A tyrosine on an exposed β-strand marked this site on an exonuclease domain-containing protein from Bacilli, with a loop and a helix lying alongside. The binder was a nanobody, numbered sequentially here. All structures and binding outcomes below were computed, and none was measured.

Target: MNFVAIDFETANPKRYSACSLALTVVKNNQIADQFYSLIKPDTDFSWRNIQVHGITEKQVQNAPSFPELWPHIQNFFTPNNLIVAHNASFDSSVLLKTLEHYD

Starting nanobody: DVQLVESGGGLVNPGGSLRLSCAASGRTISDYAMGWFRQAPGKEREFVVAISRNGITFDAVSLEGRFTISRDNAKNTVYLQINSLRPEDTAVYYCASAGSKMLLIYQPEDKFDYWGQGTLVTVSS

Folding the sequences together gives this model.
């Protein structure tokens, strides 16, 4: 089975506030590749979100913004790849709202 | 055992340039993310620049593009080119290697498992 698994963390409840992204590429039921980066959102951090995932404003102060990251990862999201999220509703909403936010 | 050894530090004039080297042993650097960090006196260690295993580089925005990472896979060595040196660039510079082979563009420093001893760069004021 071939797919790309997505896992976002967000800085606050806004769906365009991604502050990290992990991707796992699975081909023939084996991990073929993995990706991780922190992301600098253009929004503030909620203390409750920090308590859940441990990512702080200081840790992302020099991270790429999502537009800076996107050219390096966009090929994971081609139409030929099955996209699977850890929480499909949440991660899909984060991806869509983040792309819309930055156009 | 993975070892990283930095060299090339020294005293430089403002506006000058310097190239630091990080010789690695115990792993093939092209399989891992490699990074440079620095720690100025009295300050926390901060990210400078990194290179992913597939050659994607990302640098700290506050450093205005003055710091460039490169690598020579045949020598198993990573370099830091520092241009337009300023007194605030005075710091101990550390080379670091990620703990895993995943594609890493930007990480917190606690995700780097292997660190060199550091090399001191002093920019005269």
């Amino acid at each position: 089975m071939n797919f790309v698994a997505i896992d976002f963390e967000t800085a606050n409840p806004k769906r365009y506030s991604a502050c990290s992204l992990a991707l796992t590429v699975v081909k023939n039921n084996q991990i073929a590749d993995q990706f991780y980066s922190l992301i600098k959102p253009d929004t503030d951090f909620s203390w409750r979100n920090i308590q859940v995932h441990g990512i702080t404003e200081k840790q992302v102060q020099n991270a790429p913004s999502f537009p800076e990251l996107w050219p390096h990862i966009q090929n994971f999201f081609t139409p030929n790849n099955l996209i699977v999220a850890h929480n499909a509703s949440f991660d899909s909403s984060v991806l869509l709202k983040t792309l819309e936010h930055y156009d | 055992d993975v070892q990283l050894v930095e060299s090339g530090g020294g005293l430089v004039n403002p506006g000058g340039s310097l190239r630091l080297s990080c010789a690695a042993s115990g792993r093939t650097i092209s399989d891992y993310a490699m990074g440079w960090f620095r720690q100025a006196p009295g300050k926390e260690r901060e990210f400078v620049v990194a290179i992913s295993r597939n050659g994607i580089t990302f640098d700290a925005v506050s450093l205005e593009g003055r710091f460039t990472i490169s690598r020579d896979n045949a020598k198993n060595t990573v370099y830091l080119q520092i241009n337009s040196l300023r007194p605030e660039d005075t710091a101990v510079y550390y080379c670091a290697s990620a703990g895993s082979k995943m594609l890493l563009i930007y990480q917190p420093e606690d995700k780097f498992d292997y660190w060199g001893q550091g090399t001191l760069v002093t920019v005269s004021s």

The nanobody's CDR3 paired through backbone hydrogen bonds with the target strand around that tyrosine, Tyr36. Its CDR2 reached target Asp33, Pro64 and His72. Each step mutated the parent, meaning the best design so far.

The first step was Gln107→Phe in CDR3, and predicted affinity rose above the parent's. Both side chains lay against target Tyr36, but an aromatic ring probably suited that partner better. Elsewhere, binder Val61 gained a hydrogen bond to target Asn62 and binder Met102 reached Tyr36, while binder Glu44 lost its salt bridge to target Lys58. Phe107 was kept.

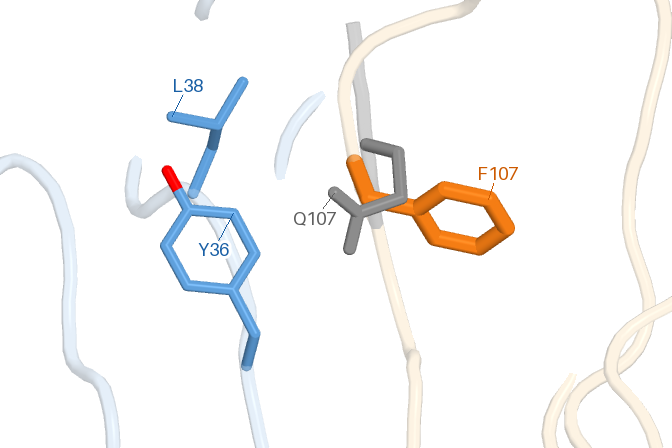
Gln107→Phe beside target Tyr36 and Leu38, with the old side chain gray, the new one orange and target residues blue. Dashes in these pictures mark polar contacts in a single prediction; the text counts only contacts that most of the models share.

With Pro108→Glu in CDR3, predicted affinity was lost. Glutamate retained proline's contact with target Leu38 and added Gln59, but a flexible, charged chain may have been a poorer neighbor for leucine. Proline stayed.

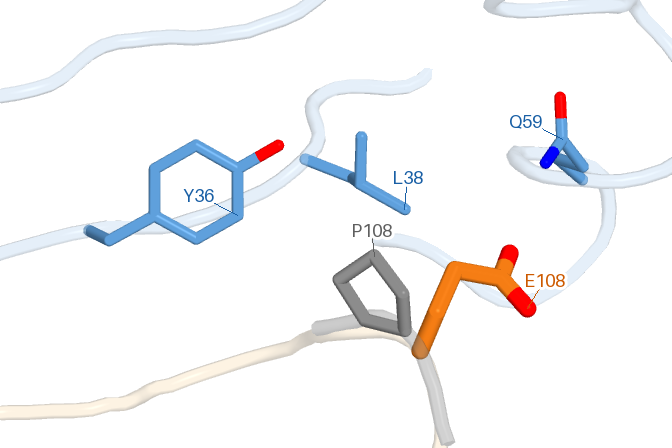
Pro108→Glu near target Tyr36, Leu38 and Gln59.

The binder with Met102→Ser in CDR3 was predicted to match the parent. Methionine had spanned target Gln34, Phe35 and Tyr36, whereas serine touched only Gln34 and hydrogen-bonded to it. The long side chain seemed dispensable, though the parent remained unchanged.

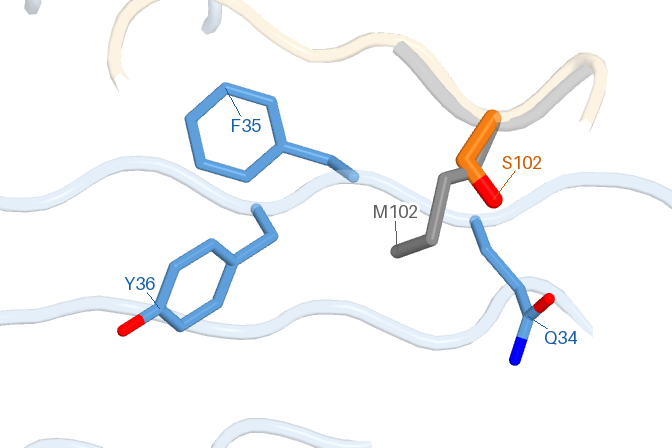
Met102→Ser beside target Gln34, Phe35 and Tyr36.

With Asp59→Trp in CDR2 and Tyr106→Thr in CDR3 included, the binder was expected to fall far short of the parent. No reliable complex emerged. Asp59 had only grazed target Asn62, whereas Tyr106 had hydrogen-bonded to Ser37 and Leu38 and nestled against Leu38, Asn62, Ala63 and Pro64. Losing that ring was a plausible cause, but was not tested separately here.

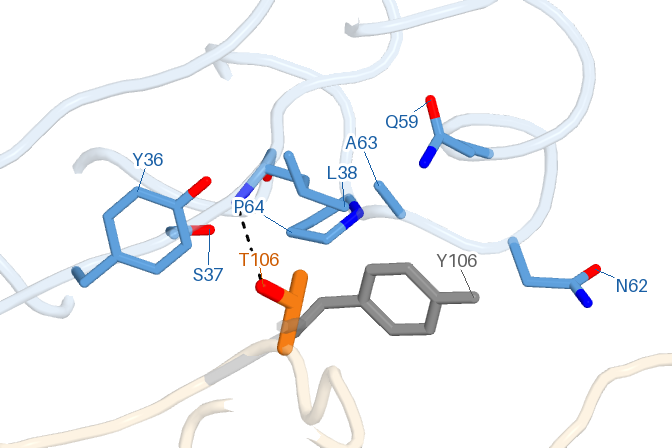
Tyr106→Thr among target Ser37, Leu38, Asn62, Ala63 and Pro64.

The Tyr106→Lys variant's predicted affinity sank far below the parent's. Lysine preserved the backbone hydrogen bonds and most contacts, losing only target Asn62. Strand pairing was apparently insufficient without a broad ring to cover this largely nonpolar patch.

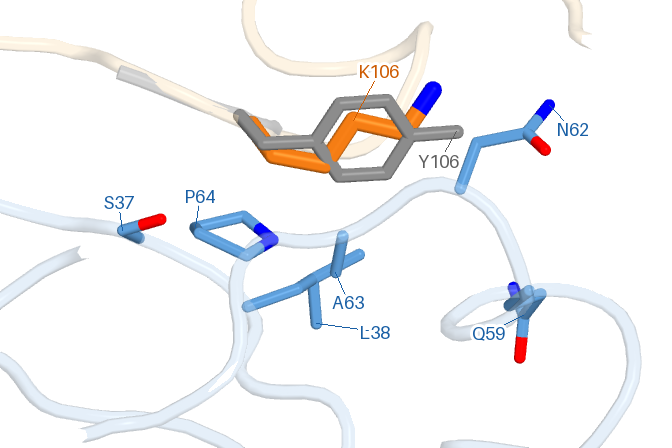
Tyr106→Lys among target Leu38, Asn62, Ala63 and Pro64.

As a result of Ile105→Arg and Tyr106→Ala in CDR3, much predicted affinity was lost. The binder's placement became uncertain. Ile105 had bonded to the backbone of target Tyr36 and rested against Phe35, Leu69 and His72. A charge in this hydrophobic niche, the missing ring next door, or both could have been responsible.

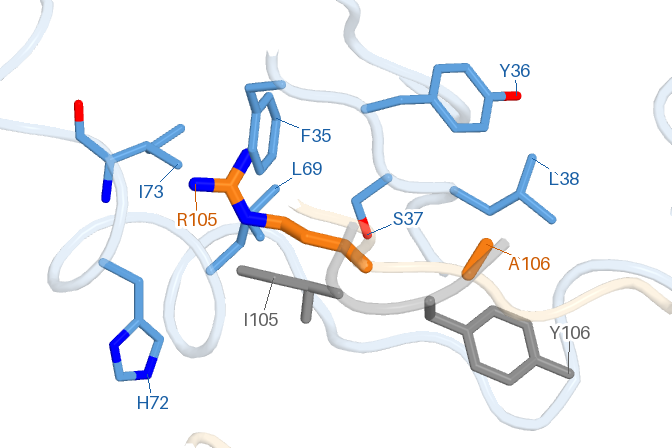
Ile105→Arg and Tyr106→Ala, laid onto the parent's pose, near target Phe35, Tyr36, Leu69 and His72.

The binder with Met102→Asn and Ile105→Trp was predicted to underperform the parent badly. It could not be docked with confidence. Since position 102 had tolerated serine, suspicion fell on tryptophan, perhaps too large for the niche beside target Phe35.

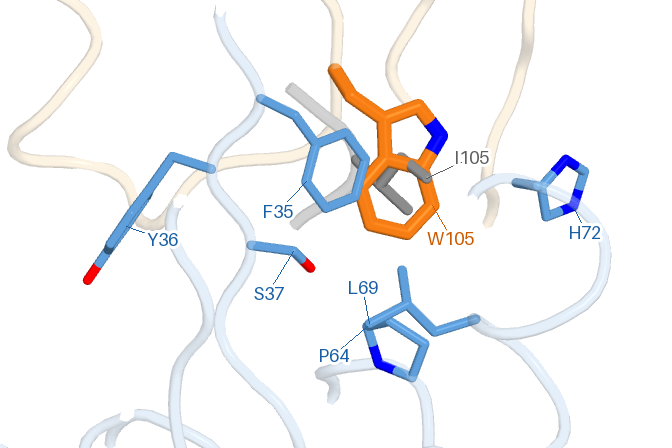
Ile105→Trp beside target Phe35, Leu69 and His72.

When Met102→Glu and Tyr106→Pro were combined, the binder was expected to trail far behind the parent. Its position was unresolved. Proline lacks both the aromatic ring and a backbone NH, so it may have disrupted pairing with target Leu38, although glutamate's share was unknown.

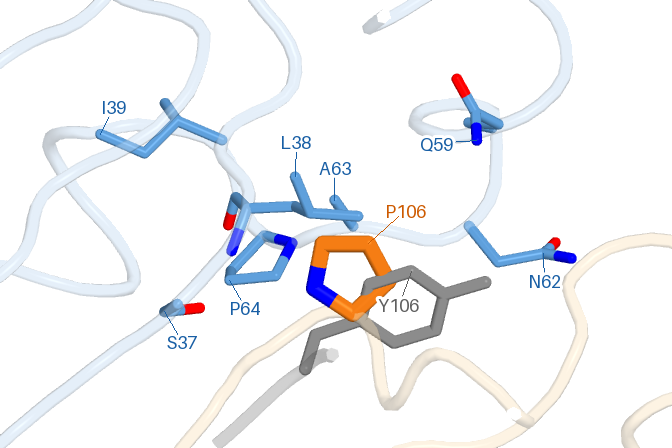
Tyr106→Pro, laid onto the parent's pose, near target Ser37, Leu38 and Pro64.

For Arg53→Asp in CDR2 with Leu104→Ala in CDR3, computed affinity dropped far below the parent's. No dependable pose was found. Arg53 had formed a salt bridge with target Asp33, which aspartate would be expected to repel, and alanine offered Tyr36 less surface than leucine had. Either could have mattered.

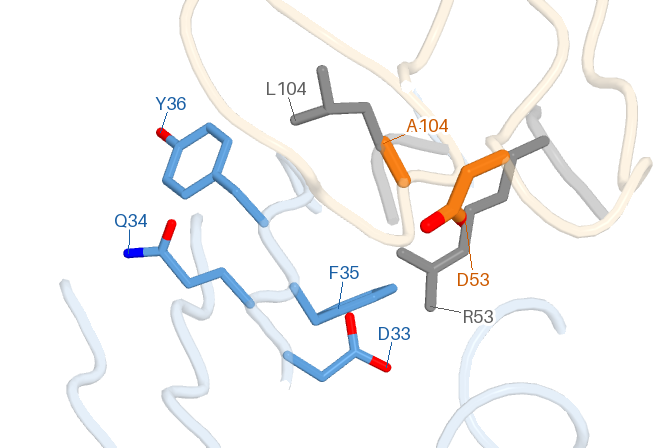
Arg53→Asp and Leu104→Ala beside target Asp33 through Tyr36.

From Phe58→Trp in CDR2 together with Met102→Ala, predicted affinity was gained. Phenylalanine had touched target Pro64; tryptophan also reached Ala63 and Glu68 and hydrogen-bonded to the backbone of Asn62. Alanine touched only Gln34. The wider reach of tryptophan may have helped, but neither mutation was isolated, and both entered the parent.

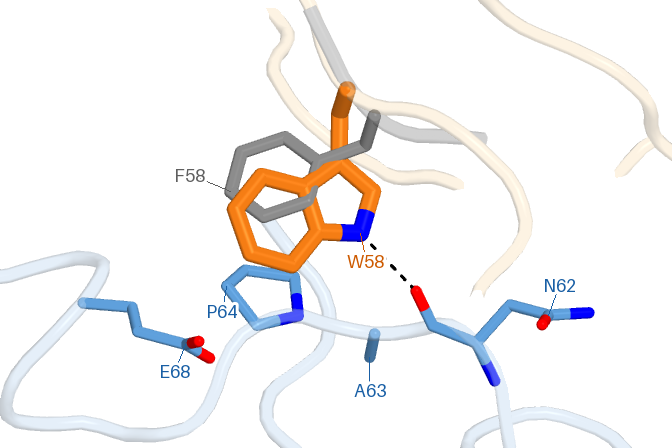
Phe58→Trp near target Asn62, Ala63, Pro64 and Glu68.

The binder with Trp58→Leu and, in CDR3, Leu103→Ser was predicted to bind far more weakly than the parent. The model gave no trustworthy arrangement. Leucine could not supply tryptophan's hydrogen bond, and serine removed a hydrophobic partner of target Phe35, leaving the cause ambiguous.

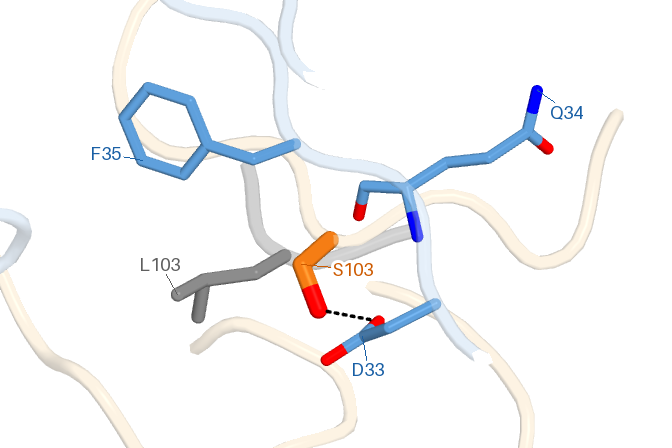
Leu103→Ser beside target Asp33, Gln34 and Phe35.

Carrying Ile105→Val and Tyr106→Asp, the binder was expected to lag far behind the parent. Its pose was uncertain. Valine shortened the side chain facing target Phe35 and His72, while aspartate replaced the ring near Leu38 with a charge, probably the harsher change.

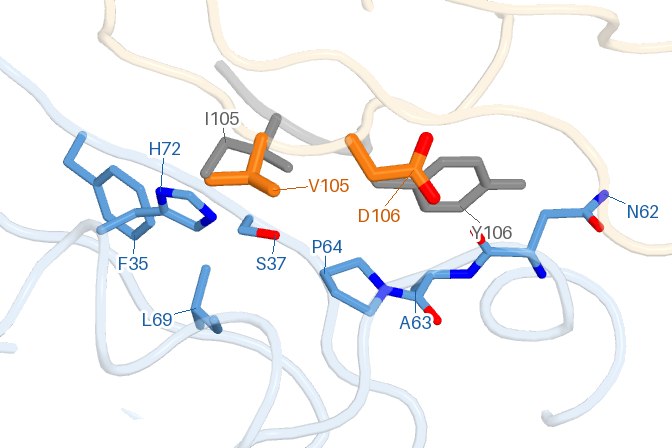
Ile105→Val and Tyr106→Asp near target Phe35, Ala63, Pro64 and His72.

With Leu103→Ile and Tyr106→Glu, modelled affinity fell far below the parent's. No convincing complex formed. Isoleucine kept a hydrophobic group for target Phe35, so the lost tyrosine was the likelier cause, though altered branching at 103 could have contributed.

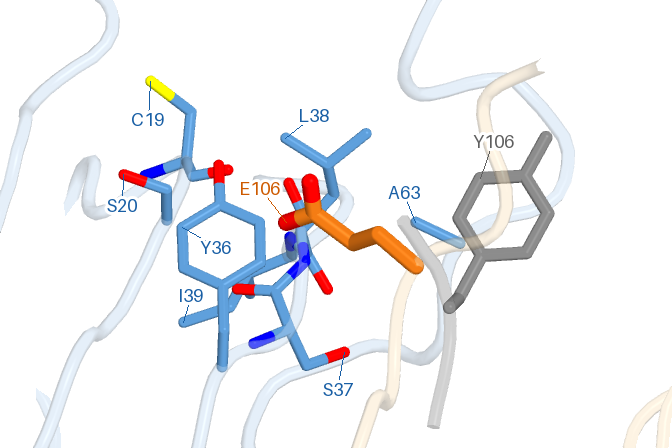
Tyr106→Glu, laid onto the parent's pose, near target Ser37, Leu38 and Ala63.

The reversions Trp58→Phe and Phe107→Gln cost a great deal of predicted affinity. Position 58 kept target Ala63 and Pro64 but lost Glu68 and the bond to Asn62. Gln107 still touched Tyr36, but binder Val61 lost its own bond to Asn62. This agreed with the earlier gains without apportioning them.

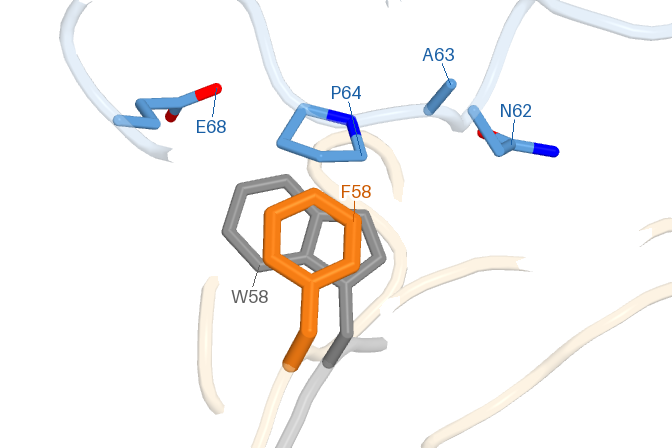
Trp58→Phe near target Asn62, Ala63, Pro64 and Glu68.

The binder with Trp58→Ile and, in CDR3, Gly99→Asn was predicted to outbind the parent. Isoleucine retained only target Pro64, position 99 made no lasting contact before or after, and binder Ile105 lost His72. The contacts did not explain the gain, though asparagine might have restrained the loop. Both mutations were carried forward.

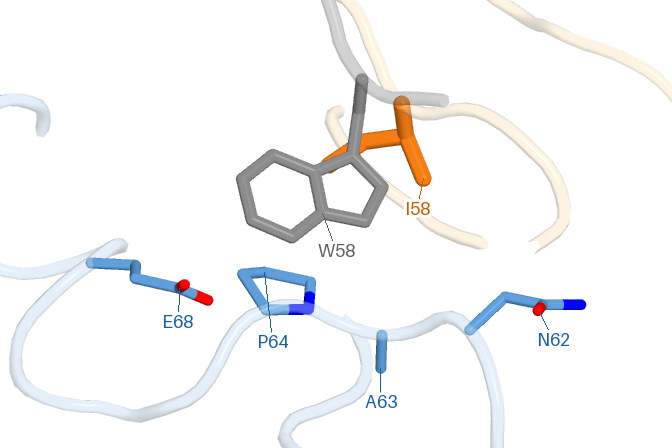
Trp58→Ile near target Asn62, Ala63, Pro64 and Glu68.

With Leu103→Ser alone, the binder was expected to fall well behind the parent, by a large margin. Serine kept the backbone bonds to target Gln34 and Tyr36 and still touched Phe35. Binder Ile105 gained Ser37 and Leu69, while binder Lys111 lost Tyr36. Phe35 probably needed leucine's hydrophobic bulk, which could also account for the earlier Leu58/Ser103 result.

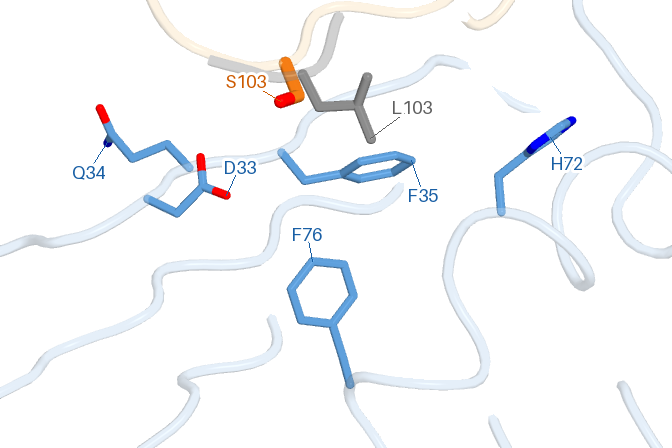
Leu103→Ser near target Gln34, Phe35, His72 and Phe76.

The Ile105→Thr variant's predicted affinity lay far below the parent's. It could not be placed reliably. Threonine shares isoleucine's β-branching but is smaller and polar, suggesting that strand-favoring shape alone did not satisfy the niche at target Phe35.

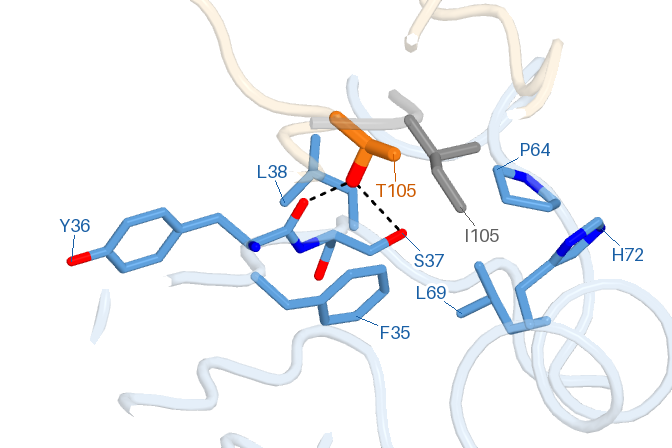
Ile105→Thr beside target Phe35, Tyr36, Leu69 and His72.

The best design overall carried Phe58→Ile, Gly99→Asn, Met102→Ala and Gln107→Phe. It was predicted to bind far better than the starting nanobody, with a confidently modelled interface.

Final nanobody: DVQLVESGGGLVNPGGSLRLSCAASGRTISDYAMGWFRQAPGKEREFVVAISRNGITIDAVSLEGRFTISRDNAKNTVYLQINSLRPEDTAVYYCASANSKALLIYFPEDKFDYWGQGTLVTVSS

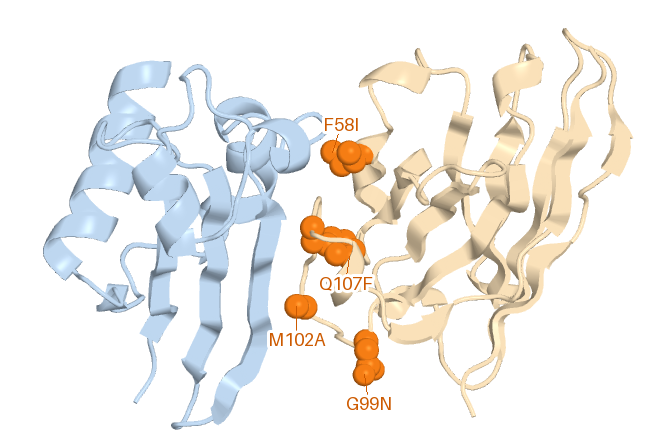
The final complex, with the target pale blue, the binder pale orange and side chains differing from the start as orange spheres.

The predictions favored a CDR3 paired with the target strand from Gln34 to Leu38 and furnished with hydrophobic side chains. Binder Leu103 and Ile105 against target Phe35, and binder Tyr106 across Leu38 and the neighboring loop, appeared to carry the interface. Phenylalanine at 107 suited target Tyr36, and proline at 108 was preferred to glutamate. Arg53, opposite target Asp33, and Leu104, against Tyr36, seemed worth keeping, though they were only changed together. A small residue sufficed at 102, and isoleucine at 58 served beside target Pro64 when accompanied by Asn99. The predictions argued against small polar residues at 103 or 105 and against replacing the ring at 106, even where the backbone hydrogen bonds survived.